# Side-chain replacements in a minibinder against a barstar domain protein

The target is a barstar (barnase inhibitor) domain-containing protein from Eubacteriales.

Target sequence: MGNKIIYITKYEAQEVKMNLNKNIFFAEIFGEKIETEGKYAQAMANAFAFPHALPEMKIGWYNDYICDLTWIEQEDIILLIHDYDLMLADDLKIKKDIIADFEEIILPWWGGEVVRHMVDVKPRNFLIYLEGTPDKLKQRMERKA

Starting binder sequence: MSEEEIKAINRRLLQQGTIKAFMLKRIALRMKRLGVKDEEEAERIQRELDELWELMKDKGPDEDELFKKFRALLAEAQKAAEERLAEVRRLRGQ

Structure prediction before any mutation:
Amino acid sequence: MGNKIIYITKYEAQEVKMNLNKNIFFAEIFGEKIETEGKYAQAMANAFAFPHALPEMKIGWYNDYICDLTWIEQEDIILLIHDYDLMLADDLKIKKDIIADFEEIILPWWGGEVVRHMVDVKPRNFLIYLEGTPDKLKQRMERKA
Amino acid sequence: MSEEEIKAINRRLLQQGTIKAFMLKRIALRMKRLGVKDEEEAERIQRELDELWELMKDKGPDEDELFKKFRALLAEAQKAAEERLAEVRRLRGQ
Repeated sequence: MGNKIIYITKYEAQEVKMNLNKNIFFAEIFGEKIETEGKYAQAMANAFAFPHALPEMKIGWYNDYICDLTWIEQEDIILLIHDYDLMLADDLKIKKDIIADFEEIILPWWGGEVVRHMVDVKPRNFLIYLEGTPDKLKQRMERKA
Repeated sequence: MSEEEIKAINRRLLQQGTIKAFMLKRIALRMKRLGVKDEEEAERIQRELDELWELMKDKGPDEDELFKKFRALLAEAQKAAEERLAEVRRLRGQ
């Protein structure tokens, strides 16, 4: 089983939440409320309980914290992004960079690279669920037209 | 500050540097796919981190000059990462 990003339905997201236990660190962010990169970084900082408030986060800054996680004890981590289709819907280039950072940096870091470089840190099982909302996106695009 | 607390701080600093070097490596690969060669700085920073780690693990937590070199390398790596991420966005038509 590898660290990965999984596109899911609203019903599947409910099932993910029903199967949580104390051994899983569960982080939730709400894509409908995330219109900018700054709001994304803020939502991630809140969801992962970053130990310091960052006055303004660039995507690279939060990558440092999300690859650190020393304040989180659980080996299993789940991030659920609600309304993913609405997240950054007006800035798809930023959204693409966020996903690329997970696929190319964050998930490989926790899946194996962390062991190669640090003595006392274990790999983590890190799953990212993207909850699709195609009906909500379609409605939003119709209103803007 | 106890010797154990100093060792924990040193380990955390090395961890942060290692994360940044890994990030630079992955960003350089992304830039390469966008047609920009940018591999030398990430490789240099990783080499310097590896060298500092070898010295720090043998010297213990009271090597103040290793601390200073490591903090400078962290700052350099952070600046390099920010510059490369901004460049990636520019190359994608920002």

All structures and binding outcomes here are computer predictions, not measurements.

## 1. p.Arg44Glu

The replacement p.Arg44Glu is predicted to weaken binding, so the starting design remains the running best. Arg44, in binder helix 2, has no steady contact with the target, and with glutamate there the binder cannot be placed with confidence. Reversing the charge may be unfavorable near an acidic target surface, but no specific contact explains the result.

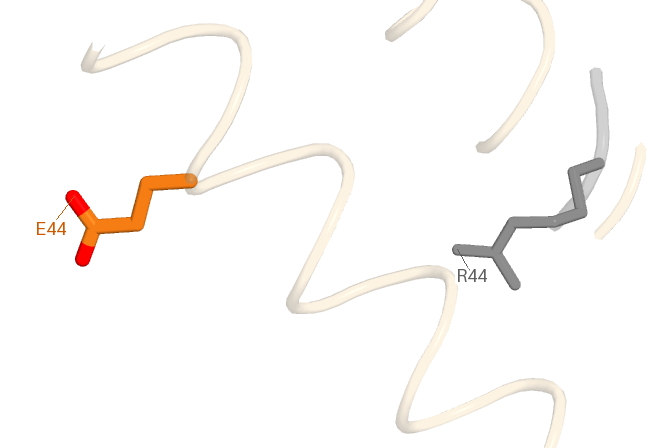
Binder p.Arg44Glu laid onto the earlier pose, with the old side chain gray and the new one orange; target residues, blue in the close-ups, are here too distant to draw. Throughout, dashed lines are the polar contacts of just the one model drawn; the text goes by what most predictions agree on, which may be fewer bonds.

## 2. p.Phe22Tyr/p.Glu41Ala

Predicted affinity rises with p.Phe22Tyr/p.Glu41Ala, which becomes the running best. Phe22, in binder helix 1, lies against target Ile105, Trp109 and Glu113. Tyrosine keeps that packing and adds hydrogen bonds to the backbone of target Ile105 and Trp109. Position 41, in binder helix 2, has no lasting contact in either form.

Elsewhere, binder Met23 reaches target Asp64 and binder Gln78 meets target Trp61, while binder Thr18 and Arg26 lose some packing. The new hydroxyl is a plausible source of the gain, although the paired replacements cannot be separated.

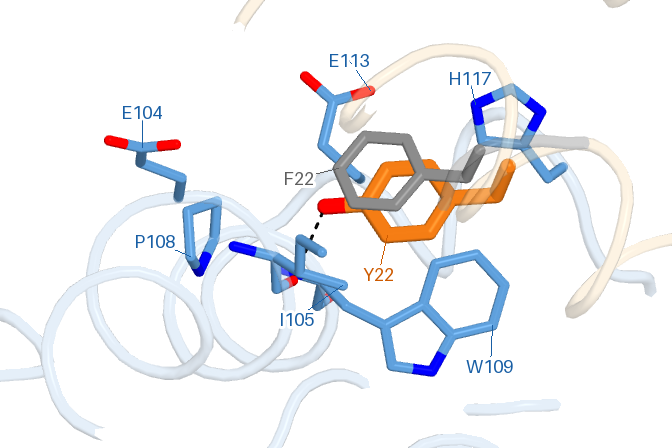
Binder p.Phe22Tyr with target Ile105, Pro108, Trp109 and Glu113.

## 3. p.Gln16Arg/p.Met23Val

The variant p.Gln16Arg/p.Met23Val ranks about level with the running best and is not kept. Both positions are in binder helix 1, and neither glutamine nor arginine at 16 holds a steady contact. Met23 touches target Asn63 and Asp64, whereas the shorter valine reaches only Asn63. Binder Ile19 picks up the Asp64 contact, which may compensate.

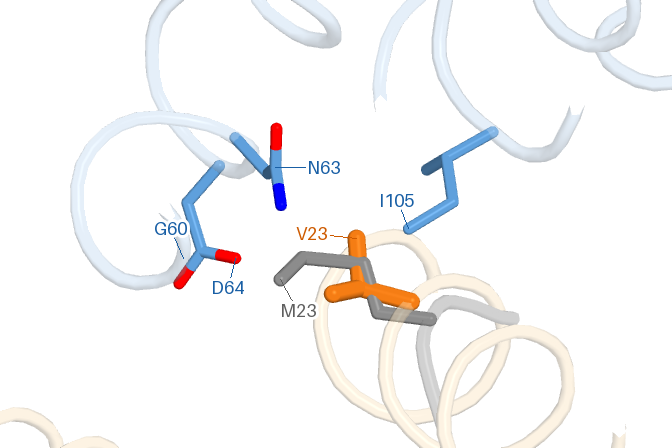
Binder p.Met23Val with target Gly60, Asn63, Asp64 and Ile105.

## 4. p.Ile27Trp/p.Arg89Asn

The calculation disfavors p.Ile27Trp/p.Arg89Asn, and the running best stands. In binder helix 1, Ile27 only grazes target Ile105, while the larger tryptophan rests against it. In binder helix 3, Arg89 forms salt bridges with target Glu37 and Asp97, but the short, neutral asparagine merely brushes target Lys93. The lost charge pairing may outweigh the added packing, or the tryptophan may carry a cost of its own.

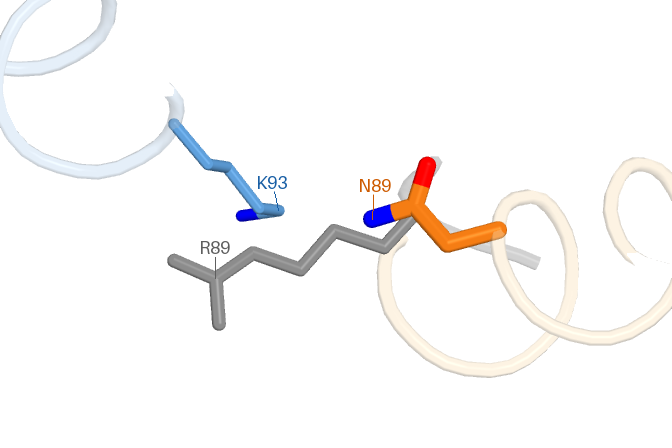
Binder p.Arg89Asn with target Lys93, the old binder laid onto the new pose.

## 5. p.Met23Phe/p.Leu85Val

Predicted binding is essentially unchanged by p.Met23Phe/p.Leu85Val, so neither replacement is carried forward. Binder Phe23 retains the contact with target Asn63 and exchanges Asp64 for Ile105. Position 85, in binder helix 3, stays marginal, skimming target Asp101 as leucine and Asp97 as valine. Position 23 appears to accept nonpolar side chains of quite different sizes.

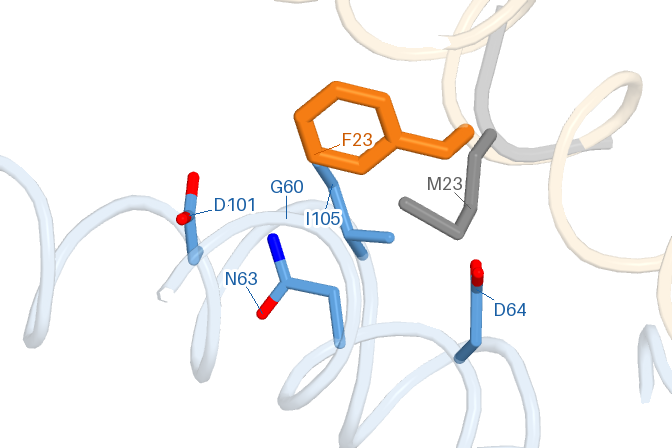
Binder p.Met23Phe with target Asn63, Asp64, Asp101 and Ile105.

## 6. p.Met23Val/p.Lys37Glu

With p.Met23Val/p.Lys37Glu the design is more likely to bind, by the model, and both replacements enter the running best. Binder Val23 again keeps target Asn63 and leaves Asp64 to binder Ile19. The backbone of binder Gly93 also gains a hydrogen bond to target Lys93.

Position 37, in a binder loop, makes no steady contact as lysine or glutamate. The same valine brings no gain in variant 3, which suggests that the accompanying replacement matters, but the contacts do not show how.

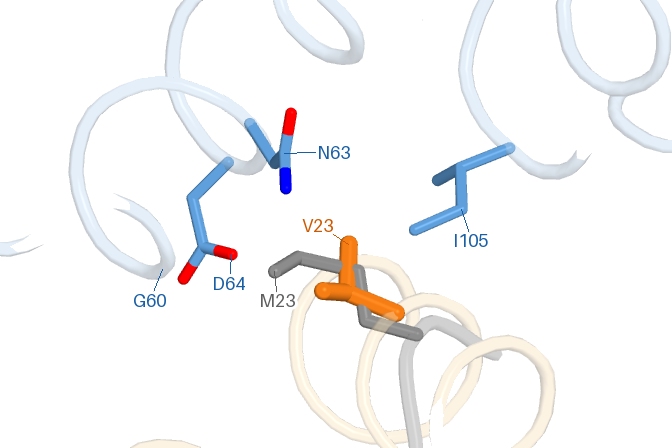
Binder p.Met23Val beside target Gly60, Asn63, Asp64 and Ile105.

## 7. p.Tyr22Arg

Predicted affinity falls sharply with p.Tyr22Arg, and tyrosine is retained. Binder Tyr22 combines ring packing against target Ile105, Trp109 and Glu113 with hydrogen bonds to the target backbone. The arginine variant has no reliable modelled position, so its contacts are unknown. A flexible, charged side chain is probably a poor substitute for a ring on this partly nonpolar patch.

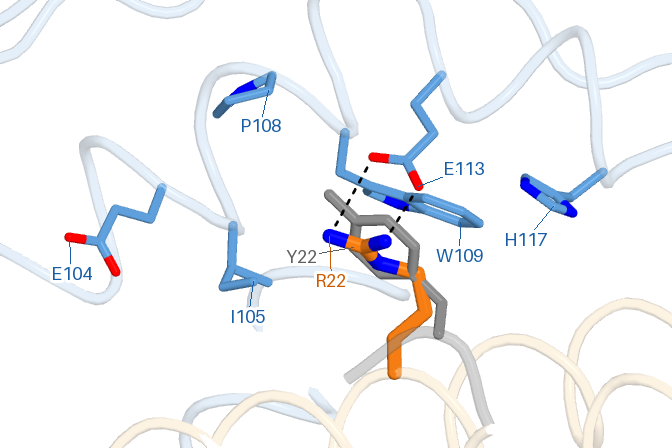
Binder p.Tyr22Arg with target Ile105, Trp109, Glu113 and His117.

## 8. p.Arg33Lys

The replacement p.Arg33Lys leaves the ranking about where it is and is not adopted. Arg33, in binder helix 1, forms a salt bridge with target Glu104, which lysine scarcely reaches. Binder Lys20 meanwhile gains packing against target Trp61. The bridge seems dispensable, perhaps because binder Arg30 also pairs with Glu104.

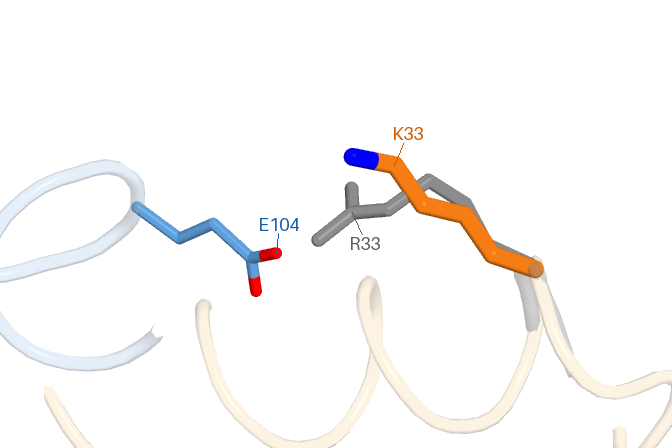
Binder p.Arg33Lys with target Glu104.

## 9. p.Ile19Leu

The variant p.Ile19Leu ranks lower than the running best and is set aside. Ile19, in binder helix 1, fits against target Asp64, Cys67, Asp68 and Trp109, and leucine keeps all but Trp109. Binder Arg12 also loses its packing with target Thr70, and binder Gly93 its hydrogen bond to target Lys93. Since leucine and isoleucine are isomers, the preference probably reflects shape, with branching close to the backbone fitting better here.

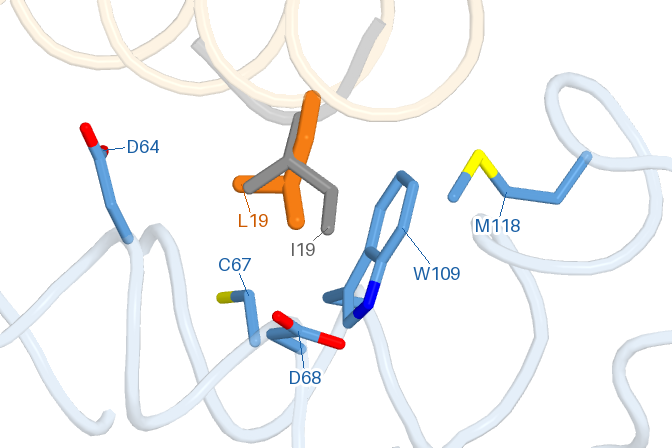
Binder p.Ile19Leu with target Asp64, Cys67, Asp68, Trp109 and Met118.

## 10. p.Tyr22Phe/p.Arg30Gln

The pair p.Tyr22Phe/p.Arg30Gln is strongly disfavored by the calculation and is dropped. In the running best, Arg30 of binder helix 1 lies against target Ala100 and Glu104 and forms salt bridges with Asp101 and Glu104. Glutamine lacks the charge for those bridges, and phenylalanine at binder position 22 lacks the hydrogen-bonding hydroxyl.

No dependable complex emerges. The starting design has a defined interface with Phe22, which casts suspicion on the loss of Arg30, but both replacements may contribute.

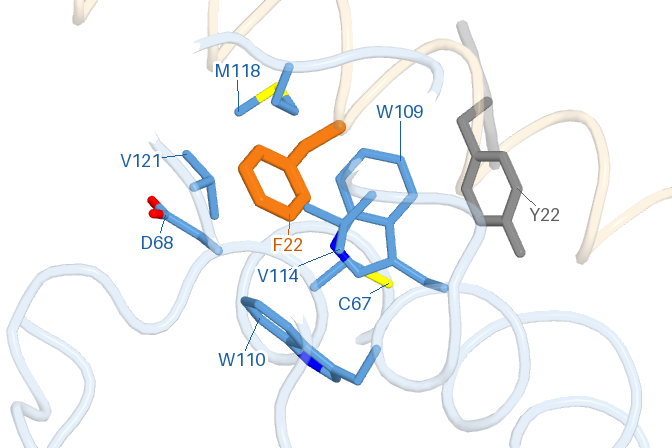
Binder p.Tyr22Phe laid onto the earlier pose, with target Cys67, Asp68, Trp109, Trp110 and Met118.

## 11. p.Val23Ser/p.Arg30Asp

Together, p.Val23Ser/p.Arg30Asp are predicted to weaken binding greatly, leaving the running best as it is. The binder's placement is too uncertain to assign new contacts. Aspartate at binder position 30 would face target Asp101 and Glu104, likely turning attraction into repulsion. Serine at 23 would offer less surface than valine to target Asn63. Their shares of the loss are unresolved.

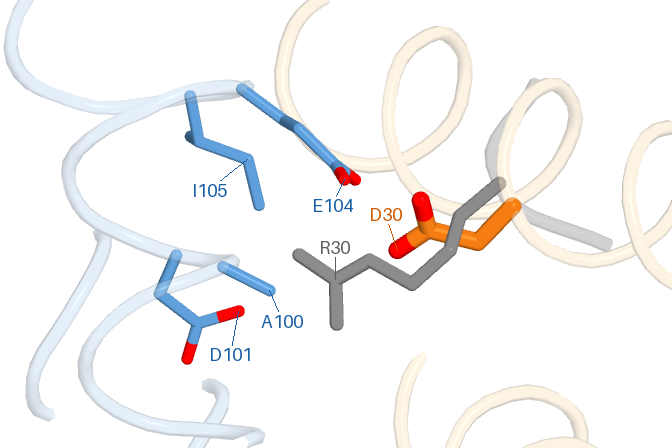
Binder p.Arg30Asp laid onto the earlier pose, with target Ala100, Asp101, Glu104 and Ile105.

## 12. p.Val23His

By the model, p.Val23His makes the design far less likely to bind, so valine stays. Binder Val23 touches only target Asn63, whereas histidine also hydrogen-bonds to that residue's backbone and reaches target Cys67 and Ile105. However, binder Arg12, Ile19 and Arg30 lose packing with target Thr70, Asp64 and Ala100, respectively.

The local gains may come at the expense of the fit along the helix. Size alone is an unlikely cause, given that phenylalanine is tolerated in variant 5, so the cost may lie in burying a polar ring.

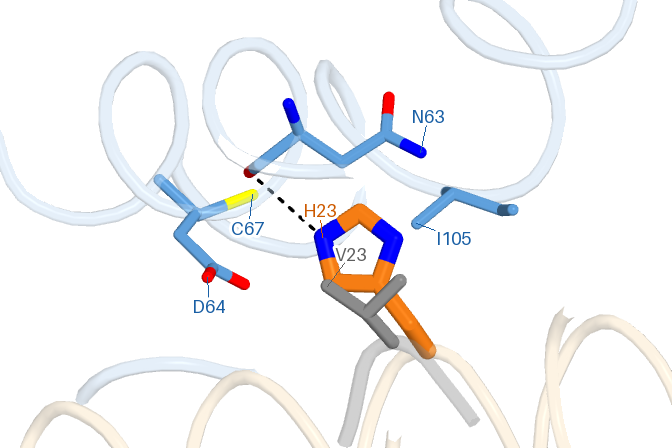
Binder p.Val23His with target Asn63, Asp64, Cys67 and Ile105.

## 13. p.Gln46Met/p.Arg89Tyr

Predicted affinity falls for p.Gln46Met/p.Arg89Tyr, and neither replacement is kept. Gln46, in binder helix 2, has a glancing contact with target His117 that methionine does not maintain. Binder Tyr89 lies against target Lys93, Ile94 and Asp97 but cannot reproduce arginine's salt bridges to Glu37 and Asp97. The hydrogen bond from binder Gly93 to target Lys93 also disappears. As in variant 4, lost charge is a possible cause, but its effect is not isolated.

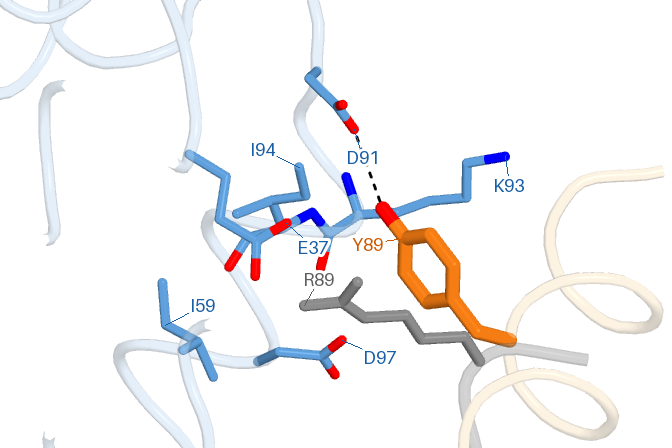
Binder p.Arg89Tyr with target Glu37, Lys93, Ile94 and Asp97.

## 14. p.Tyr22Gln

The replacement p.Tyr22Gln ranks lower, and the running best is unchanged. Binder Gln22 still touches target Trp109 and now packs against and hydrogen-bonds to His117, while binder Arg26 gains a salt bridge with target Glu113. These contacts apparently do not make up for tyrosine's bonds to the target backbone and its packing with Ile105 and Glu113.

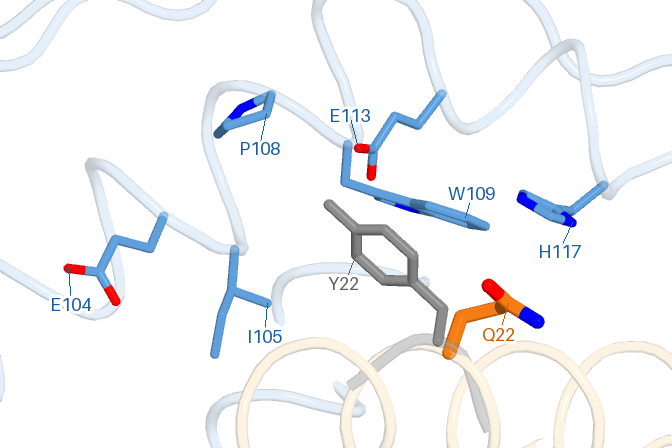
Binder p.Tyr22Gln with target Ile105, Trp109, Glu113 and His117.

## 15. p.Lys20Arg/p.Gln78Tyr

The variant p.Lys20Arg/p.Gln78Tyr is disfavored by the calculation and goes no further. In binder helix 1, Arg20 preserves lysine's salt bridge with target Asp64 but not its packing there. In binder helix 3, Tyr78 keeps glutamine's contact with target Trp61 and adds a hydrogen bond to it. This modest exchange does not clearly explain the decline.

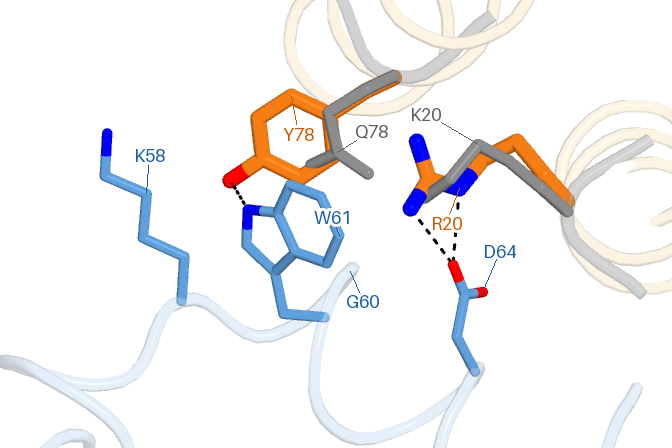
Binder p.Lys20Arg/p.Gln78Tyr with target Lys58, Gly60, Trp61 and Asp64.

## 16. p.Ala72Lys

The replacement p.Ala72Lys is predicted to strengthen binding greatly and joins the running best. Position 72, in binder helix 3, has no steady target contact before or after, but the binder shifts on the target. Binder Glu65 and Leu66 now meet target Val119 and Met118, respectively, and binder Arg30 gains a hydrogen bond to the backbone of target Ala100. Binder Arg89 gives up its salt bridges with target Glu37 and Asp97, as does binder Arg92 with Asp97.

The benefit therefore seems indirect. Added positive charge may suit the acidic target face or favor the new seating, though the contacts do not reveal why the binder moves.

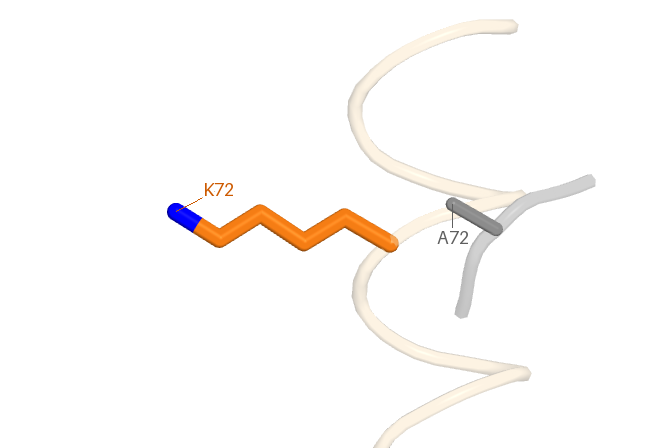
Binder p.Ala72Lys, the old binder laid onto the new pose, with no target residue near enough to draw.

## 17. p.Gln16Asn/p.Arg30His

The variant p.Gln16Asn/p.Arg30His ranks far lower than the running best and is not retained. Binder Gln16 makes only faint contact with target Asp68, whereas binder Arg30 engages target Ala100, Asp101 and Glu104. The variant yields no trustworthy arrangement of the two chains. Histidine is shorter than arginine and mostly uncharged, so lost salt bridges are the likelier explanation, though a contribution from Asn16 cannot be excluded.

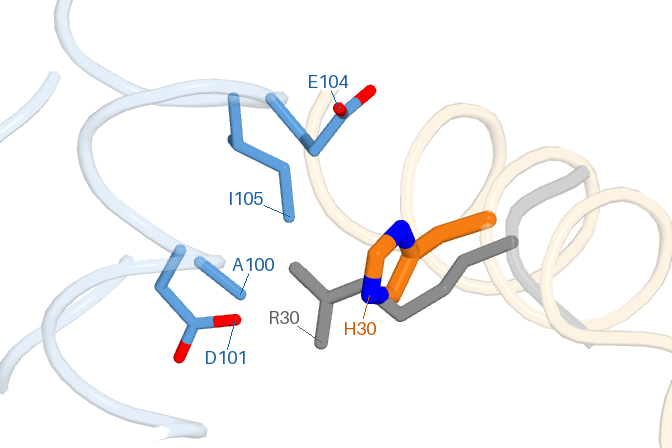
Binder p.Arg30His with target Ala100, Asp101, Glu104 and Ile105.

## The resulting design

The best design overall is variant 16, which carries p.Phe22Tyr/p.Met23Val/p.Lys37Glu/p.Glu41Ala/p.Ala72Lys. It ranks far higher than the starting design, and its interface is predicted with confidence.

Final binder sequence: MSEEEIKAINRRLLQQGTIKAYVLKRIALRMKRLGVEDEEAAERIQRELDELWELMKDKGPDEDELFKKFRKLLAEAQKAAEERLAEVRRLRGQ

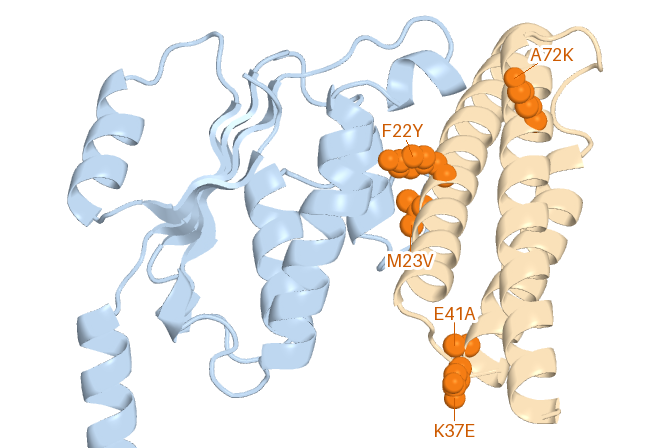
The whole final complex, with the target pale blue, the binder pale orange and the side chains that differ from the start as orange spheres.

## What the target wants from a binder

The predictions favor a helix with a largely nonpolar center and basic residues on either side. At the center, binder position 22 does best as tyrosine, which packs against target Ile105 and Trp109 and hydrogen-bonds to their backbone. Binder position 19 favors isoleucine over leucine beside target Cys67 and Trp109. Position 23 accepts a nonpolar side chain against target Asn63, with valine in the best design.

On the flanks, binder Arg12 and Lys20 pair with target Asp68 and Asp64, and binder Arg30 with target Asp101 and Glu104. Every variant lacking Arg30 ranks far lower, although each carries a second replacement. Binder position 33 tolerates lysine.

Binder helix 3 completes the modelled interface, with Glu65, Leu66, Lys69 and Leu73 covering target Arg116 to Val119. Lysine at binder position 72 is strongly favored despite having no steady contact. Variants replacing binder Arg89 rank lower in the earlier pose, yet the best design does without its salt bridges.

The predictions argue against arginine or glutamine at binder position 22, leucine at 19, histidine at 23, glutamate at 44 and, less directly, a neutral or acidic residue at 30. They also discourage judging a replacement by its new contacts alone, since several variants gain a hydrogen bond and still rank lower.